# Reading a Nanobody Interface on an Actinomycete Ig-like Protein

The target is an Ig-like domain-containing protein from Actinomycetes, or possibly one domain of it: MPGNLVTQSSTVTCTHQGQAKPASASPRVTAGGQGVILLPTPYTVSGCSYPPQSGGPDATAQWSSGTTRVTSMQQPLAIQGGSGSCLPTGVPLTCTVTQTRVSAT

The starting binder is a nanobody (VHH): QVQLQESGGGLVQPGGSLRLSCAASGFTSYNSYDSWVRQAPGEGREWVSGINSLNGHEDYADSVKGRFTIARDNVKNTLYLLMDSLKSDDTAVYYCAKFGFYYSYGSTKKYKSWGQGTQVTVSS

The two are predicted to dock like this:
Amino acid sequence: MPGNLVTQSSTVTCTHQGQAKPASASPRVTAGGQGVILLPTPYTVSGCSYPPQSGGPDATAQWSSGTTRVTSMQQPLAIQGGSGSCLPTGVPLTCTVTQTRVSAT
Amino acid sequence: QVQLQESGGGLVQPGGSLRLSCAASGFTSYNSYDSWVRQAPGEGREWVSGINSLNGHEDYADSVKGRFTIARDNVKNTLYLLMDSLKSDDTAVYYCAKFGFYYSYGSTKKYKSWGQGTQVTVSS
């Protein structure tokens, strides 16, 4: 199934309201004028409310699945319906808002 | 799989200092959360400190803040805990942990690894 591409401007969060920002974006491919996100791109999470004694706060994250056909720099692309994880808690990484013009498989 | 080996523990007097090391072997990722956890005899594990490998942000438990420093050497793939002003309450086995990501076969996977521990004893 195709999915809307995640970009560097997309809203991406951990389950604990931490805001995740990608370290980079594709230098070659954009959607809506914003660079798309390669699957192995690391995210920094800030503002996570989970305390250390409960295993938090979430500090870093990555997407674990994305496109199966389309690549940039020989890497799959992150899509809104893809799976991802945050560390140290292990909770899902979620894209809640992204562009709707470009989807991919 | 990532393997972790702690070293640098020992016997020290109160007020003394130690540096613990945790060497990582195998594939290491640039995107991990690395931490020190300790366990005193008859007690549960207590988280001590952590560091985000991506941006270097350091976290400390209140009980060690100001006395301990976490550091990471990316070239040697080694995590450190610099312990100053040691107290008897710091006596414990110290474990390192690495929670990270790696990329394989078109997907990103998680891993969790623990070392076997190094003994720190603070006594007169």

The site combines strand residues, notably target Ala59 to Trp63 and Ser85 to Leu87, with loops bearing Pro40, Pro42, Pro76 and Pro88. It offers nonpolar surfaces for packing and backbone groups for hydrogen bonding, and all three binder CDR loops reach it. Numbering is sequential along each chain and follows no antibody scheme.

Every structure and outcome here is a computational prediction, and none comes from an experiment. Each variant is made from the best design so far, the incumbent, and compared with it.

## 1. Gly106Arg

What happens when Gly106Arg puts a long, charged side chain into CDR3? Predicted affinity decreases sharply. The original glycine only grazes target Leu39 and Pro76, and the variant cannot be placed reliably on the target. Charge may suit these nonpolar neighbours poorly, though that is an inference.

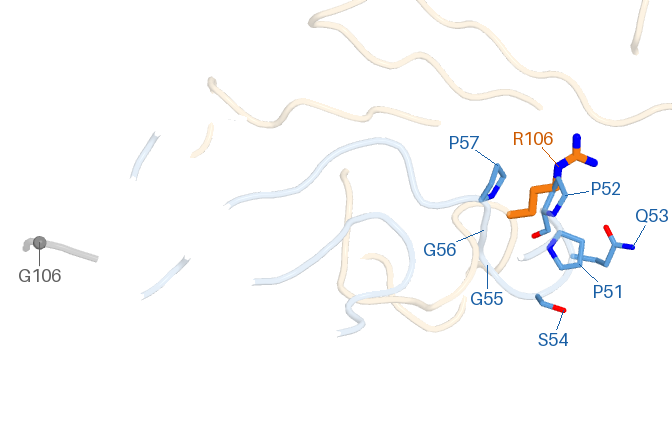
Gly106Arg laid onto the earlier design's pose near target Pro51 to Pro57, with the old side chain gray, the new one orange and target residues blue. In every panel, a dashed line is a polar contact in that particular model; the text follows the consensus of the predictions, so the two can differ.

## 2. Gly106Leu

How does a hydrocarbon side chain fare at the same position, in Gly106Leu? The variant is a better predicted binder and becomes the incumbent. Leucine rests against target Pro76, probably burying ring surface that glycine, having no side chain, leaves exposed.

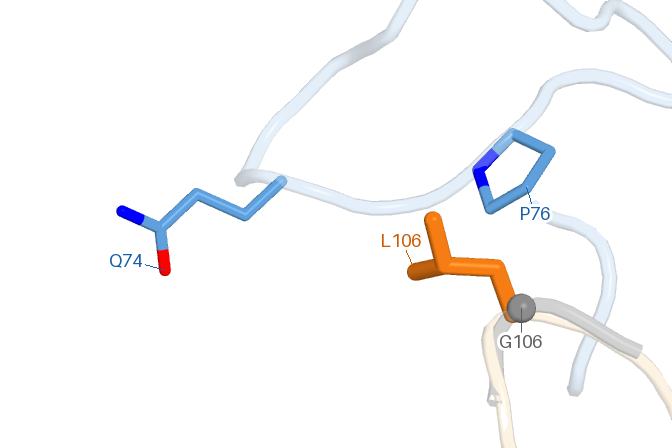
Gly106Leu beside target Gln74 and Pro76.

## 3. Phe99Glu

Can CDR3 trade an aromatic ring for an acid, through Phe99Glu? Computed binding goes down. Glutamate still meets target Leu87 and Pro88, but a carboxylate is presumably a poor partner for two nonpolar residues. Elsewhere, binder Asp59 gains contact with target Pro57, while binder Asn31 stops packing against target Gln62.

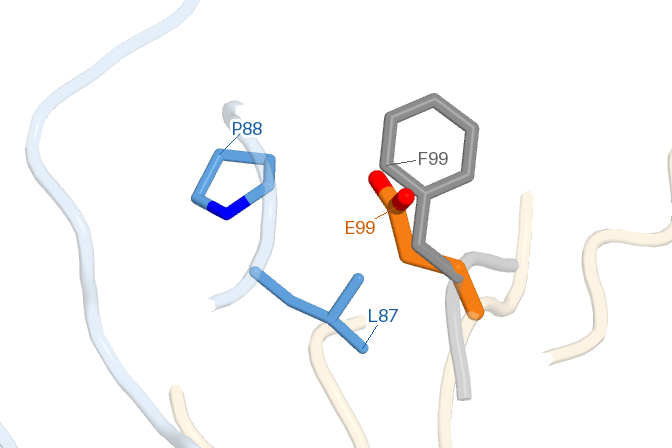
Phe99Glu with target Leu87 and Pro88.

## 4. Gly100Ser/Phe101Asp/Tyr103Asn

What if Gly100Ser/Phe101Asp/Tyr103Asn makes CDR3 more polar? The variant underperforms badly in silico and yields no trustworthy pose. In the incumbent, Gly100 skims target Leu87, Phe101 lies across target Thr60, Ala61, Gln62, Ser85 and Leu87, and Tyr103 meets target Pro40 and hydrogen-bonds to Gln75. Losing both rings is a plausible cause, but the mutations cannot be judged separately.

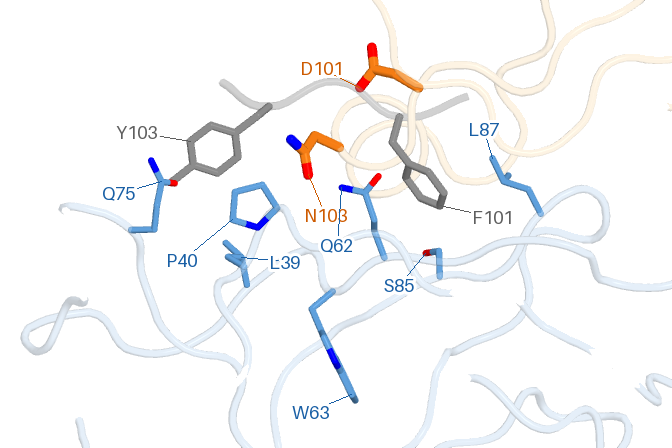
Phe101Asp and Tyr103Asn laid onto the earlier pose, near target Pro40, Gln62, Gln75 and Leu87.

## 5. Leu106Ile

Does it matter if Leu106Ile swaps the CDR3 leucine for its isomer? It does: the variant is a poorer predicted binder, so leucine stays. Where leucine sits against target Pro76, isoleucine merely brushes Pro76 and Leu39. Its branch lies closer to the backbone, which suggests that shape matters here alongside hydrophobicity.

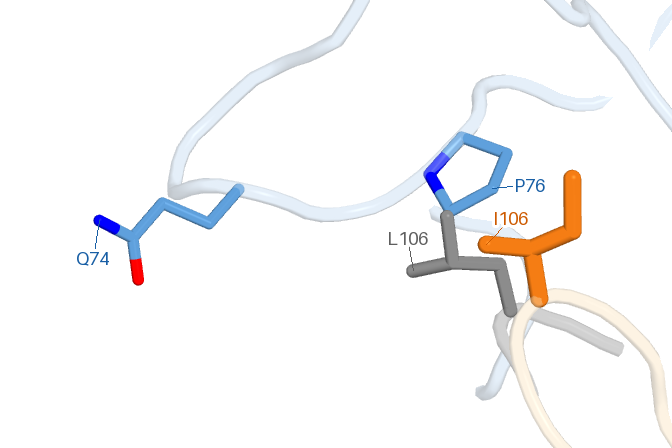
Leu106Ile beside target Gln74 and Pro76.

## 6. His57Arg

What does His57Arg do in CDR2? Predicted affinity is essentially unchanged, and the incumbent keeps its histidine. That residue has no stable contact with the target, whereas arginine hydrogen-bonds to the backbone of target Val45. The new bond may only repay the cost of desolvating and ordering a flexible side chain.

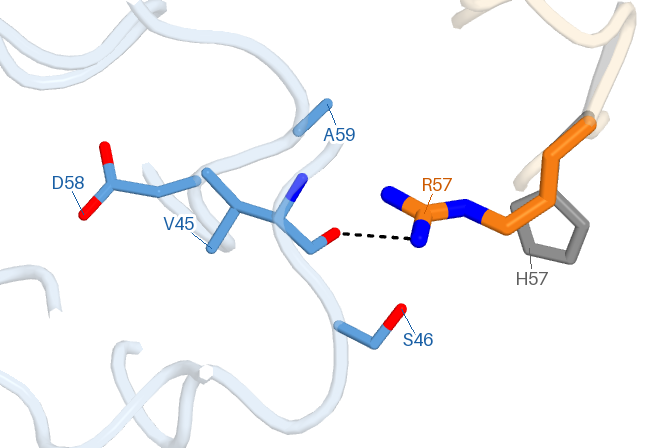
His57Arg with target Val45, Ser46, Asp58 and Ala59.

## 7. Asn31Phe

How does CDR1 respond when Asn31Phe replaces an amide with a ring? Computed binding goes down steeply, leaving no dependable model of the complex. Asparagine nestles against target Pro42, Thr60 and Gln62, hydrogen-bonding to the latter two and to the Ala61 backbone. A phenylalanine side chain cannot make those bonds and may also be too large.

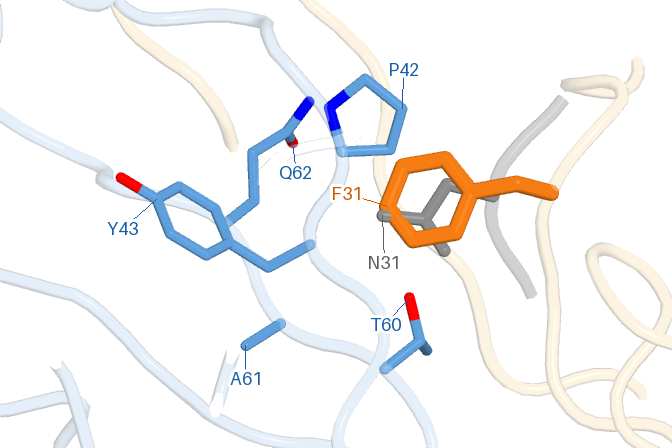
Asn31Phe among target Pro42, Thr60, Ala61 and Gln62.

## 8. Asn52Ala/Asn55Asp/Thr108Phe

What comes of changing CDR2 and CDR3 together, with Asn52Ala/Asn55Asp/Thr108Phe? The variant is far inferior by the score, and its placement is uncertain. In the incumbent, Asn52 touches target Ala59 and hydrogen-bonds to its backbone, Asn55 grazes target Thr44, and Thr108 contacts target Gln62 and Ser64 while bonding to the Trp63 backbone. Lost hydrogen bonds or the added charge could matter, but no single mutation can be blamed.

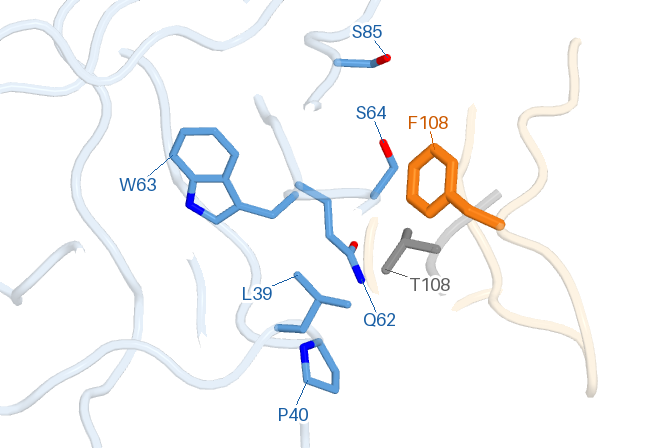
Thr108Phe near target Leu39, Pro40 and Gln62 to Ser64.

## 9. Asn31His

Can a polar ring stand in for the CDR1 amide, as in Asn31His? Predicted affinity decreases, though less than with phenylalanine. Histidine keeps the hydrogen bonds to target Thr60 and Gln62 but loses the Ala61 backbone bond and the packing against Thr60. Binder Tyr30 also lets go of target Pro40 and Pro42, and binder Tyr103 stops packing against target Gln75. The compact amide seems to fit better than either ring.

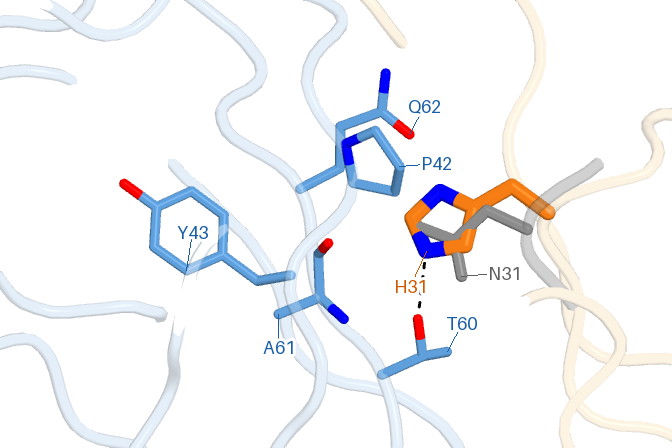
Asn31His among target Pro42, Thr60, Ala61 and Gln62.

## 10. Phe101Trp

What follows when Phe101Trp enlarges a CDR3 aromatic? The variant is a much poorer predicted binder, with no convincing pose. Phenylalanine already spans target Thr60 to Gln62 on one strand and Ser85 and Leu87 on another, so there may be no room for an indole.

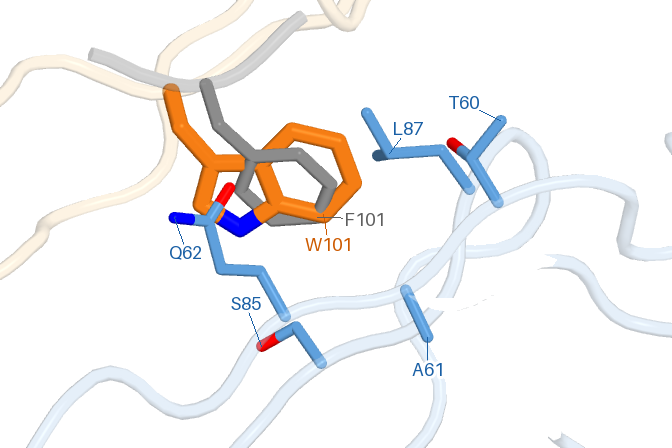
Phe101Trp with target Thr60 to Gln62, Ser85 and Leu87.

## 11. Ser107Tyr

And if Ser107Tyr adds a ring further along CDR3? The variant underperforms in silico. Like serine, tyrosine only skims target Leu39 and Ser64. Meanwhile binder Tyr103, Leu106 and Thr108 lose their packing against target Gln75, Pro76 and Gln62, respectively. The extra bulk appears to unsettle the loop without adding a useful contact.

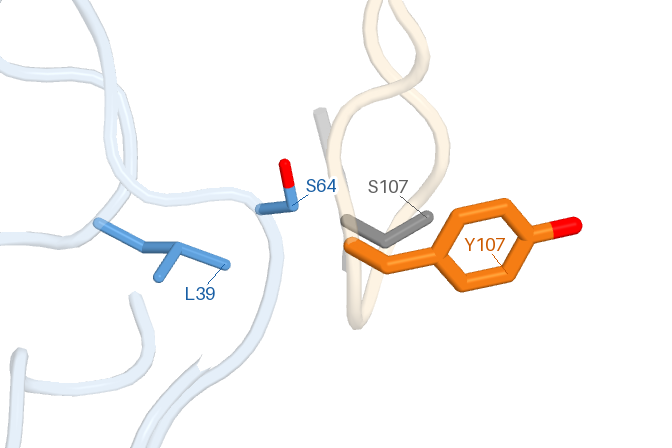
Ser107Tyr beside target Leu39 and Ser64.

## 12. Asn55Tyr

How does a tyrosine fare in CDR2, through Asn55Tyr? Computed binding goes down a long way, and no reliable pose emerges. The asparagine makes only glancing contact with target Thr44, so the contacts do not explain a loss this large.

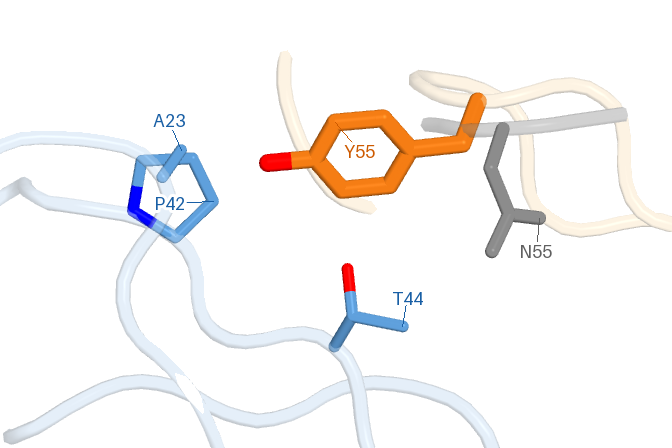
Asn55Tyr near target Ala23, Pro42 and Thr44.

## 13. Thr108Tyr

What does Thr108Tyr, a small hydroxyl residue exchanged for a large one, do in CDR3? Predicted affinity increases, and the new incumbent carries Gly106Leu/Thr108Tyr. Threonine contacts target Gln62 and Ser64 and bonds to the Trp63 backbone. Tyrosine keeps Gln62, reaches target Leu39 and Pro40, and instead forms a backbone-to-backbone hydrogen bond with Ser64.

Covering that nonpolar patch plausibly outweighs the losses: binder Asn31 no longer packs against target Gln62, and binder Tyr103 gives up its contact with target Pro40 and its hydrogen bond to Gln75.

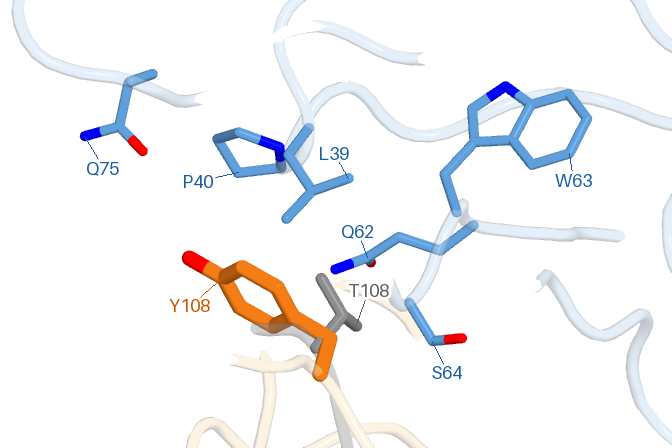
Thr108Tyr with target Leu39, Pro40, Gln62 to Ser64 and Gln75.

## 14. Phe101Trp/Tyr108Ser/Lys110Pro

Where does the CDR3 combination Phe101Trp/Tyr108Ser/Lys110Pro lead? It is far inferior by the score and cannot be positioned with confidence. Serine removes the ring covering target Leu39 and Pro40. Proline constrains the backbone and replaces a lysine that, in this incumbent, touches target Gly90 and bonds to its backbone. Phe101Trp is damaging alone in the earlier incumbent, but each mutation's share here is unknown.

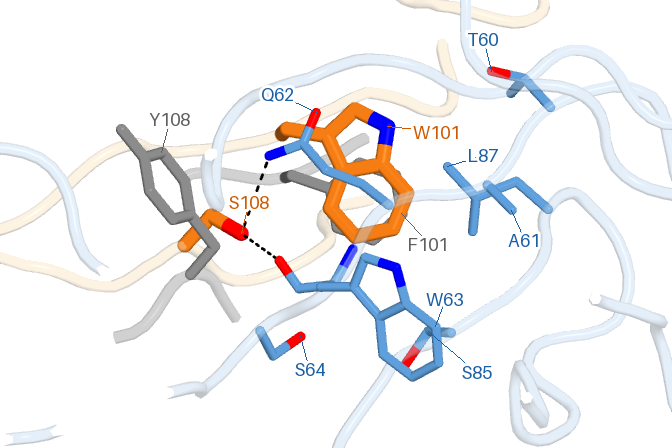
Phe101Trp and Tyr108Ser near target Thr60 to Ser64, Ser85 and Leu87.

## 15. Lys110Arg

Does Lys110Arg, which preserves the charge in CDR3, make a difference? Yes, computed binding goes down. Arginine contacts target Leu87 as well as Gly90 but lacks lysine's hydrogen bond to the Gly90 backbone. Binder Tyr108 gains packing against target Ser64, while binder Tyr30 loses a hydrogen bond to target Gln62. The lost bonds may count for more than the added packing.

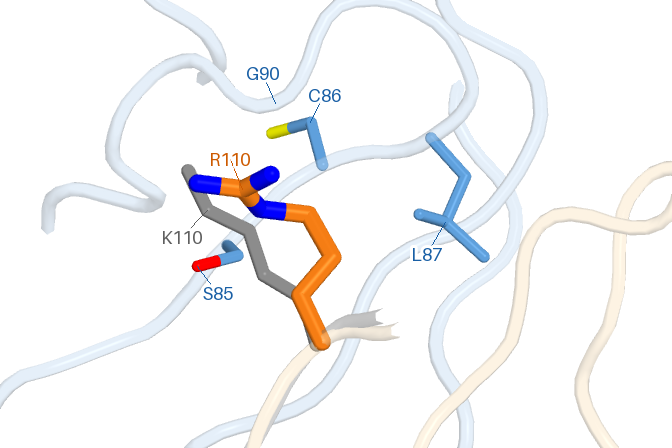
Lys110Arg with target Ser85 to Leu87 and Gly90.

## 16. Asn52Glu/Leu54Phe/Lys110Tyr

What happens when Asn52Glu/Leu54Phe/Lys110Tyr brings an acid and a ring to CDR2 and a ring to CDR3? The variant outperforms the incumbent in silico and replaces it. Glu52 rests against target Ala59 without asparagine's backbone bond. Phe54 keeps leucine's contact with target Pro42 and adds Ala23. Tyr110 lies along target Ser85, Leu87 and Gly90, bonding to the backbone of Pro88 instead of Gly90.

Elsewhere, binder Tyr33 gains contact with target Leu87, Leu106 re-engages target Pro76, and the Tyr108 backbone adds a bond to target Ser64. Binder Tyr30 loses its bonds to target Pro40 and Gln62, and Asn31 its packing against target Thr60. Broader aromatic coverage may explain the gain, but no mutation can be credited alone.

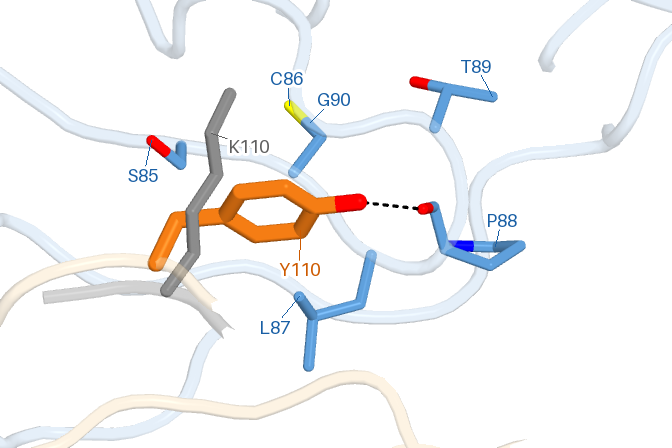
Lys110Tyr along target Ser85 to Gly90.

## What the target asks of a binder

The best design overall carries Asn52Glu/Leu54Phe/Gly106Leu/Thr108Tyr/Lys110Tyr: QVQLQESGGGLVQPGGSLRLSCAASGFTSYNSYDSWVRQAPGEGREWVSGIESFNGHEDYADSVKGRFTIARDNVKNTLYLLMDSLKSDDTAVYYCAKFGFYYSYLSYKYYKSWGQGTQVTVSS

It is a far better predicted binder than the starting nanobody, although its interface is modelled with only moderate confidence.

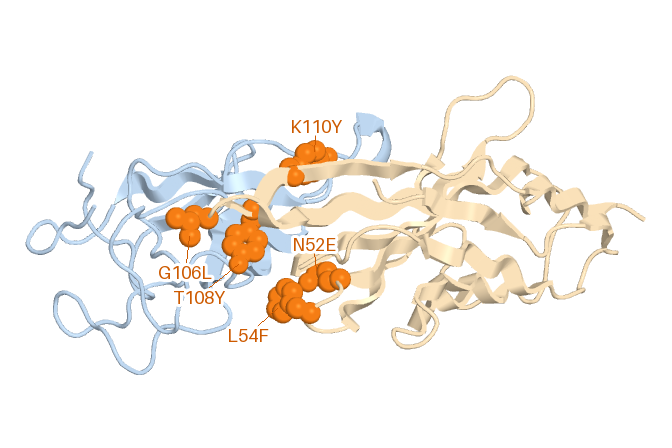
The final complex, with the target pale blue, the binder pale orange and side chains that differ from the start as orange spheres.

The predictions favor well-fitted nonpolar and aromatic side chains over the target's prolines and leucines. In CDR3, that means Phe99 on target Pro88, Phe101 across target Gln62, Ser85 and Leu87, Leu106 on target Pro76, and Tyr108 over target Leu39 and Pro40. Binder Glu52, Phe54 and Tyr110 are supported only as a set. In CDR1, the small, polar Asn31 bonds to the target's Ala61 backbone, while Tyr33, never varied, covers target Ala59, Leu87 and Pro88.

On the binder, the predictions disfavor an acid at 99, arginine or isoleucine at 106, arginine at 110, tryptophan at 101, and the rings tried at 31, 55 and 107. They favor added bulk where it finds target surface to cover and leaves room for the residues that already fit.